Substitutions in an antibody Fv against a UPF0102 protein

The starting design is an antibody Fv with no reliably predicted position on its target, the UPF0102 protein B551_0207795 from Burkholderiales. All structures and binding outcomes here are computed estimates, and none has been measured.

Target: MRTFKSTAHDPARRSAAGSGAGSETEAKDTSKARGERAEARALAYLQGQGLALVVRNYRCKGGELDLVMRAPDGTLVFVEVRSRSSDAFGGALASITVTKRQRILQAANHYLATLDHAPRCRLDVVAIGPRRLEWLRDAFGAGESE

Starting design: VH: QVQLQQSDAELVKPGASVKISCKASGYDSTSYAMHWAKQKPEQGLEWIGYIIMLLGFAKYNEKFKGKATLTADKSSSTAYMQLNSLTSEDSAVYFCKRDGLRHWGQGTTLTVSS VL: DIQMTQSPASLSVSVGETVTITCRASENVYYGVAWYQQKQGKSPQLLVYANKPAPDGVPSRFSGSGSGTQYSLKINSLQSEDFGSYYCQHYLRTPLTFGGGTRLEIK

The two are predicted to dock like this:
Amino acid sequence: MRTFKSTAHDPARRSAAGSGAGSETEAKDTSKARGERAEARALAYLQGQGLALVVRNYRCKGGELDLVMRAPDGTLVFVEVRSRSSDAFGGALASITVTKRQRILQAANHYLATLDHAPRCRLDVVAIGPRRLEWLRDAFGAGESE
Amino acid sequence: QVQLQQSDAELVKPGASVKISCKASGYDSTSYAMHWAKQKPEQGLEWIGYIIMLLGFAKYNEKFKGKATLTADKSSSTAYMQLNSLTSEDSAVYFCKRDGLRHWGQGTTLTVSS
Amino acid sequence: DIQMTQSPASLSVSVGETVTITCRASENVYYGVAWYQQKQGKSPQLLVYANKPAPDGVPSRFSGSGSGTQYSLKINSLQSEDFGSYYCQHYLRTPLTFGGGTRLEIK
């Protein structure tokens, strides 16, 4: 379906990330810093695949989403980014707990409630290990965790 | 080939509830919204709402909140509409329709008779 | 909510005539109008959307036009299989309201 004039709202009205100059030379690698680097890498990768960023770090009561993207065909893509310590695993989906899936779905549904029309939707996972990135398209949906 | 197959016609008594099904095939039904519409005899189409199977998200025409409940079973690619507290005003043909304007189910006739 | 006012409610015409059915939206719908044909006992079938013919098999005698709040479906050189009911619908934003319909009958 061709997109028509969209009246979608941007529900990510949380505080803008503003930061003054900070120390950039310290080698401390916090779990937050690693997560931010993984998310930035996932975003850059997906943009290189033709997806456009809609919002980052969308949060609501009981829910969180790392990225909301739009594919070239207009599909709204909700993305969970997973940073892992090794490239060896039995599948990125297995690493996402039932509770985490529910929080992702809650945030996606909260975002959808701000839209004036029904978008085509997809929920993806990007897993980032030390040496590789894995993009799992259509990774999960409602009903799989409960 | 996109197909939307709806459940059979229903004859029910006032005050009852009914659940109409719409089984989707021939496309990725989880990512597209499924819309529902009501058509009373002799005309008048009304949009009821939609559900996105992937997310379980439903949005309703305010007129139908409390009357209709939209659900889906992603694993069977089936959307459902439950209608509660039926009266003769609910007698109609109900259609499911895939988002994208073009694909409609065959319709389910609901007759509410005392 | 956006209201769609469709006219005429009914029309009696002969094969070969040209018919125009109109829909007025209560506000600008930015070409987001669909036109459907419905035969008795059947589901609606899309003919036109955004003033373009639906994919697959819509005869060229059907065309849509309009902008802003005023939209029309035109049927050139009407055929016997064109008799039935016609509906417009806007799809700009929910609720996705329909026009009241036009019944096209043989004169």

The prefixes H: and L: mark the binder's heavy and light chains, and residues without a prefix belong to the target. Numbering is sequential along each chain and follows no antibody scheme. Each candidate is made from, and compared with, the best design so far, called the template.

The first candidate, H:Y50G, removes an aromatic side chain from CDR-H2, at a position with no assignable contacts. In silico, it should lower affinity, and the template stays. The candidate has no dependable pose either, so contacts cannot explain the loss.

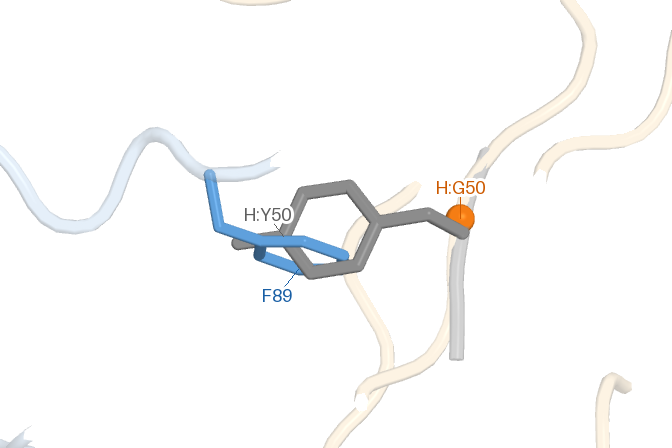
H:Y50G near F89, with the old binder overlaid on the new pose, the old side chain gray, the new residue orange and the target blue. Dashes in these pictures mark polar contacts in a single prediction; the text follows the consensus of the predictions, so the two can differ.

H:D99K + L:T94W reverses a charge in CDR-H3 and adds a large ring to CDR-L3. Neither old residue has an established partner. Against the template, predicted binding is weaker, and the pair is dropped. The placement remains uncertain, and the two effects cannot be separated.

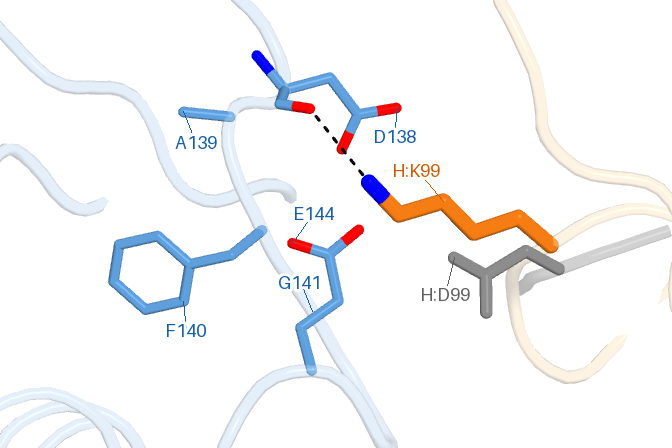
H:D99K near D138, F140 and E144, with the old binder overlaid on the new pose.

H:F57S + H:G100V trades a CDR-H2 ring for a small polar group and a flexible CDR-H3 glycine for a branched residue, again without known contacts. The pair is predicted to make the Fv a looser binder and is set aside. No trustworthy pose emerges to show why.

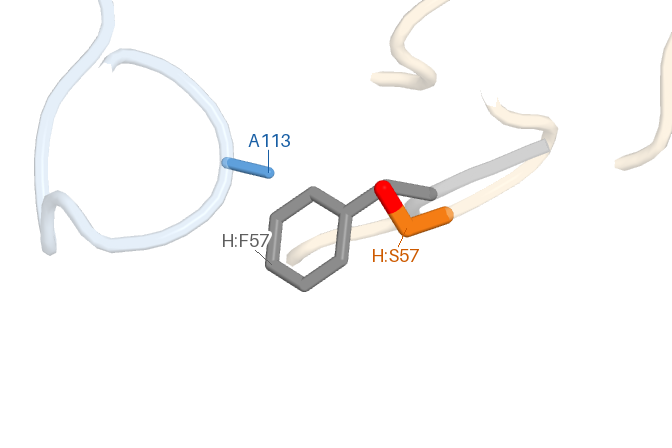
H:F57S near A113, with the old binder overlaid on the new pose.

H:L55V shortens a hydrophobic CDR-H2 side chain whose partners are likewise undefined. The model says it greatly strengthens the interface, and this candidate becomes the template. The Fv now has a definite pose, in which H:V55 rests against the helical residues L105 and N109 and its backbone forms a hydrogen bond to N109. The shorter, beta-branched valine may let the loop settle against the helix where leucine does not fit.

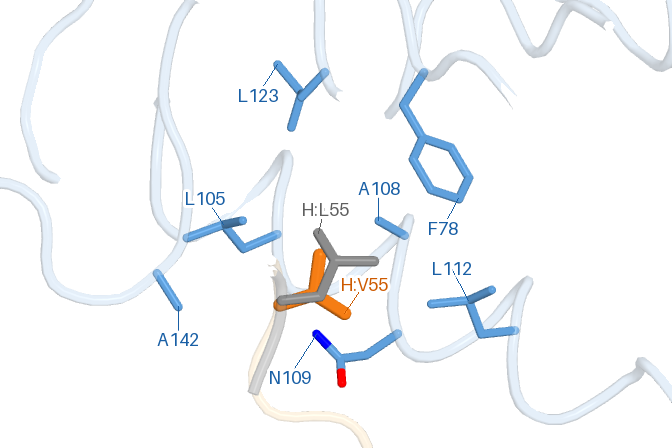
H:L55V among target residues including L105, A108, N109 and L112.

Next comes L:P55A + L:T94L. The CDR-L2 proline has no persistent target contact, while the CDR-L3 threonine pairs its backbone with that of D116 and also bonds to it through its side chain. The pair is expected to strengthen the complex and is carried forward. L:L94 keeps the backbone pairing and lies against D116 and H117, whereas L:A55 still has no lasting contact. Elsewhere, H:K59 gains a hydrogen bond to the A113 backbone and H:Y50 leaves H117. Leucine packing plausibly outweighs the lost hydroxyl, though an indirect effect of the alanine cannot be excluded.

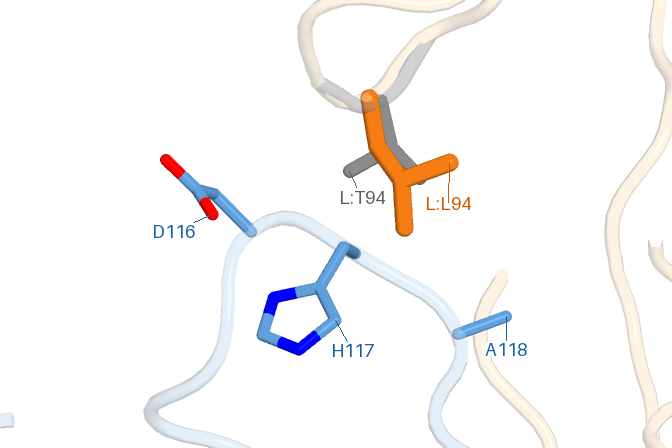
L:T94L beside D116, H117 and A118.

H:S31G + H:Y32S trims neighboring residues in CDR-H1. H:S31 shares a backbone hydrogen bond with the strand residue C121, and H:Y32 both lies against R120 and hydrogen-bonds to it. In silico, the pair should raise affinity, so it enters the template. H:G31 retains the bond to C121, H:S32 only grazes R120, and H:D28 gains a salt bridge to that arginine. Removing bulk may free R120 to reach an acidic partner.

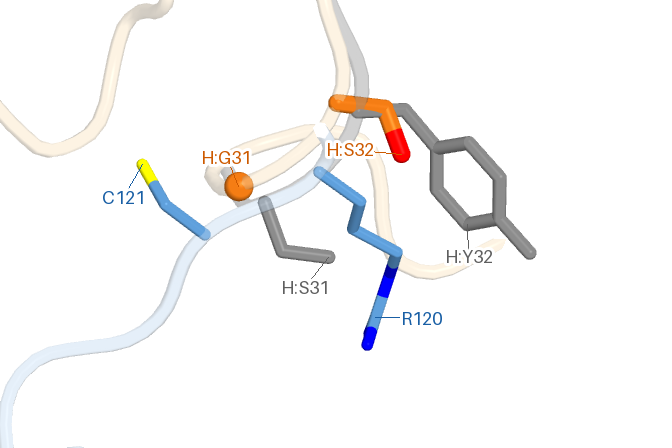
H:S31G + H:Y32S beside R120 and C121.

H:G31S restores serine where glycine holds C121 through its backbone. Compared with the template, predicted binding is about equivalent, and glycine stays. The serine keeps the backbone bond and adds packing and a hydrogen bond with R120, while H:L54 moves from C121 to G141. These extra contacts bring no evident benefit. Since either small residue serves here, the preceding gain probably comes from H:Y32S.

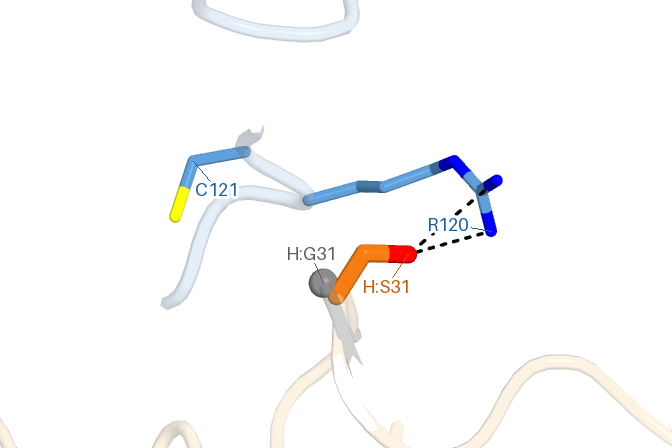
H:G31S beside R120 and C121.

H:F57L replaces a ring that covers N109, L112 and A113 on the target helix. The substitution is predicted to make the Fv a far looser binder and is rejected. The complex can no longer be placed reliably. Leucine is also hydrophobic, so the helix seems to need the breadth and flatness of phenylalanine. The earlier loss with H:F57S agrees, although that candidate carries a second change.

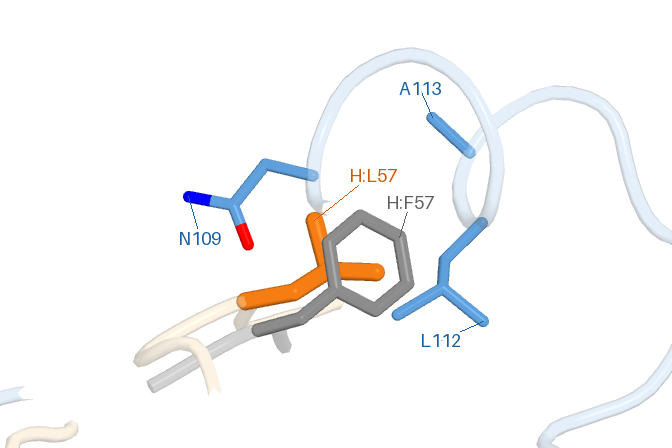
H:F57L beside N109, L112 and A113.

H:G100D + H:L101S puts polar side chains at CDR-H3 positions that have no consistent contact with the target. The model says the pair strengthens the interface, and both are kept. The pose shifts, and H:D100 lies against R120 in a salt bridge while H:D28 gives up its own. H:S101 merely brushes M1, but H:H35, H:K97 and H:D99 now close around F4. The gain may reflect the new charge pairing, a better grip on the target's N-terminal segment, or both, and neither substitution can be credited alone.

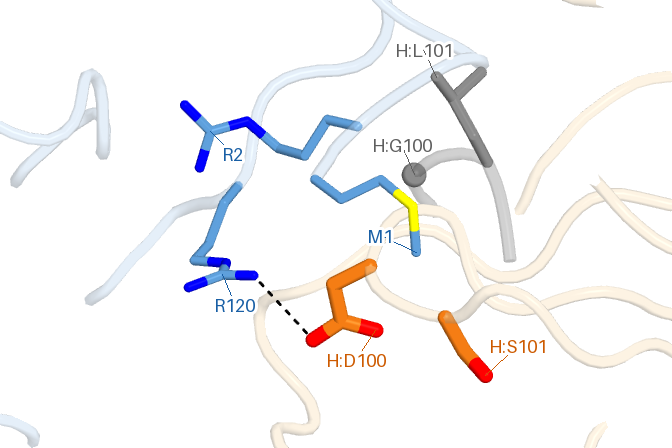
H:G100D + H:L101S near M1, R2 and R120, with the old binder overlaid on the new pose.

H:D99W changes an aspartate that hydrogen-bonds to the F4 backbone and sits against F4 and K5. It is expected to weaken the complex severely and is discarded. No credible pose remains. Tryptophan cannot accept a hydrogen bond as the carboxylate does, and it probably crowds the N-terminal segment. The earlier candidate containing H:D99K also fits a preference for aspartate, without proving one.

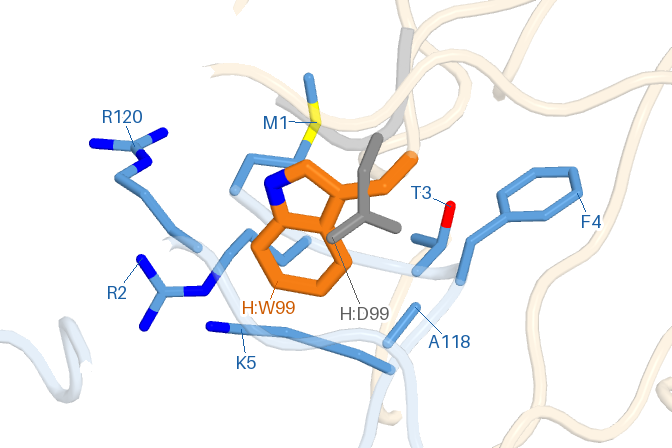
H:D99W near T3, F4, K5 and R120, with the variant overlaid on the template's pose.

H:G31K + H:I52V alters both the glycine paired with C121 and a CDR-H2 isoleucine nestled among L112, P119 and C121. In silico, the pair should lower affinity sharply, and the template stands. H:K31 keeps the backbone bond and touches C121 and R122, but brings its positive charge close to R120 and R122. H:V52 reaches only L112. The pose shifts, restoring the H:D28 salt bridge and rearranging contacts with M1, while H:K59 loses A113 and L:L46 loses T3. Charge repulsion and thinner hydrophobic packing are both plausible causes.

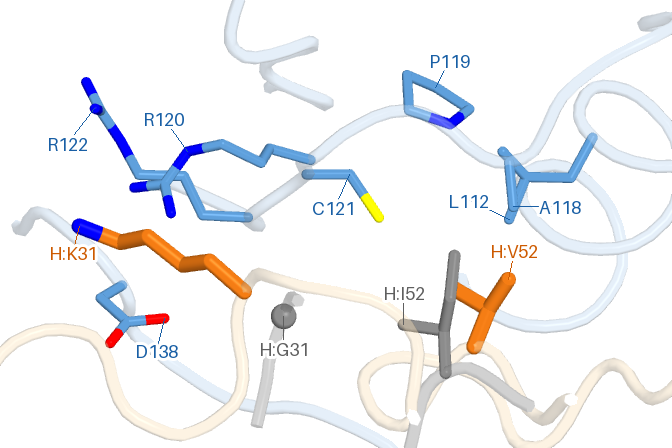
H:G31K + H:I52V near L112, P119, R120, C121 and R122.

L:Y91F removes the hydroxyl from a CDR-L3 tyrosine that lies along T3, F4 and K5 and shares a backbone hydrogen bond with S6. Against the template, computed binding is weaker, so tyrosine stays. In the shifted pose, phenylalanine has no stable target contact, and H:H35, H:K97 and H:D99 all release F4. The hydroxyl may help organize this site, although the contacts show no specific partner for it on the target.

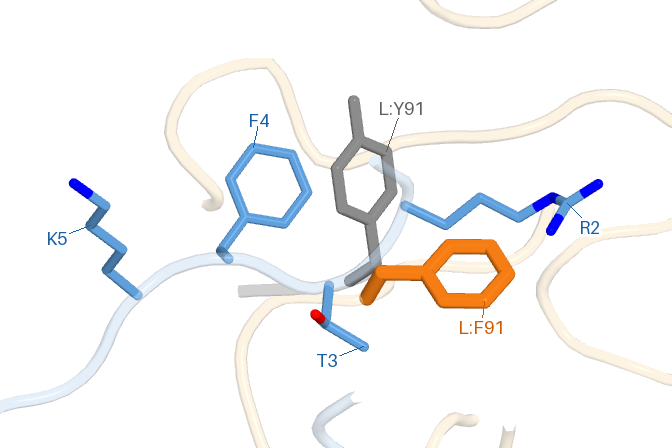
L:Y91F near R2, T3, F4 and K5.

H:M53L + L:Y91E replaces a CDR-H2 methionine that scarcely reaches A142, together with the same tyrosine along T3 to S6. The pair is predicted to give a looser binder and is not retained. H:L53 remains marginal at A142, L:E91 has no sustained contact, and the same heavy-chain packing on F4 disappears. The resemblance to L:Y91F points toward the missing tyrosine, though H:M53L is not tested alone.

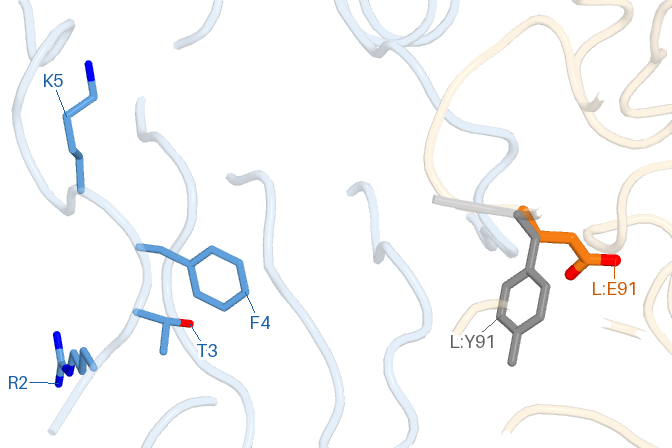
L:Y91E near R2, T3, F4 and K5.

H:Y50R puts a long cationic side chain in place of a ring resting on A118. The model says it greatly weakens the interface, and it is rejected. The candidate has no well-defined pose. Arginine is probably a poor match for this small nonpolar contact, and the earlier loss with glycine suggests that the tyrosine itself is useful, perhaps also in supporting CDR-H2.

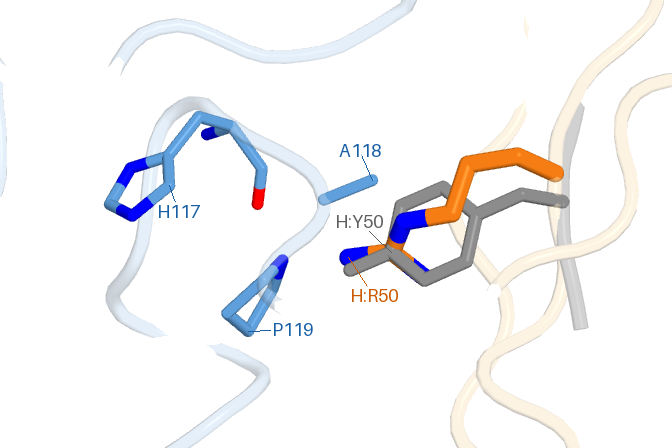
H:Y50R near H117, A118 and P119, with the variant overlaid on the template's pose.

The best design is therefore the template carrying H:S31G + H:Y32S + H:L55V + H:G100D + H:L101S + L:P55A + L:T94L. It has a confidently modelled interface and is predicted to bind far better than the starting design.

Final design: VH: QVQLQQSDAELVKPGASVKISCKASGYDSTGSAMHWAKQKPEQGLEWIGYIIMLVGFAKYNEKFKGKATLTADKSSSTAYMQLNSLTSEDSAVYFCKRDDSRHWGQGTTLTVSS VL: DIQMTQSPASLSVSVGETVTITCRASENVYYGVAWYQQKQGKSPQLLVYANKPAADGVPSRFSGSGSGTQYSLKINSLQSEDFGSYYCQHYLRLPLTFGGGTRLEIK

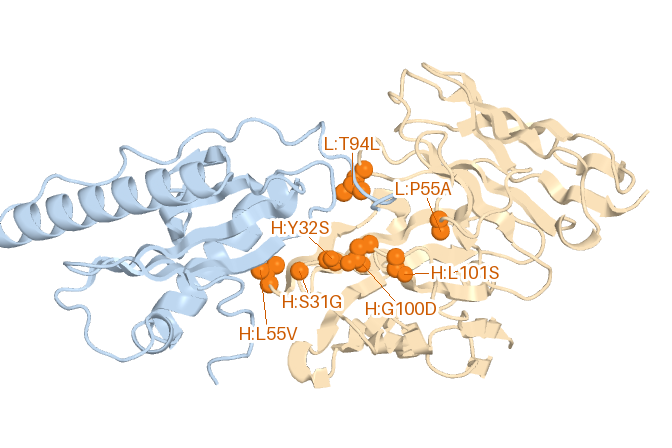
The whole final complex, with the target pale blue, the binder pale orange and side chains that differ from the start as orange spheres.

Against this target, the predictions favor a closely fitted hydrophobic CDR-H2 over the helix from L105 to A113 and the loop and strand that follow. This means compact H:V55 at L105 and N109, aromatic H:F57 across N109, L112 and A113, H:Y50 on A118, and probably the full reach of H:I52. Alongside them, L:L94 adds nonpolar packing and a backbone bond at D116.

Around R120 and C121, they favor glycine or serine at H:31 for backbone pairing, a small residue at H:32, and an acidic partner for the arginine, supplied by H:D100. The target's N-terminal segment lies between the two antibody domains, where the preferred residues beside F4 are H:D99 and L:Y91, complete with its hydroxyl.

The predictions argue against losing the rings at H:50 and H:57, adding bulk at H:99 and, less certainly, placing positive charge near R120 and R122. Even conservative substitutions need care, since valine versus leucine, or phenylalanine versus tyrosine, can change how the whole Fv is predicted to sit.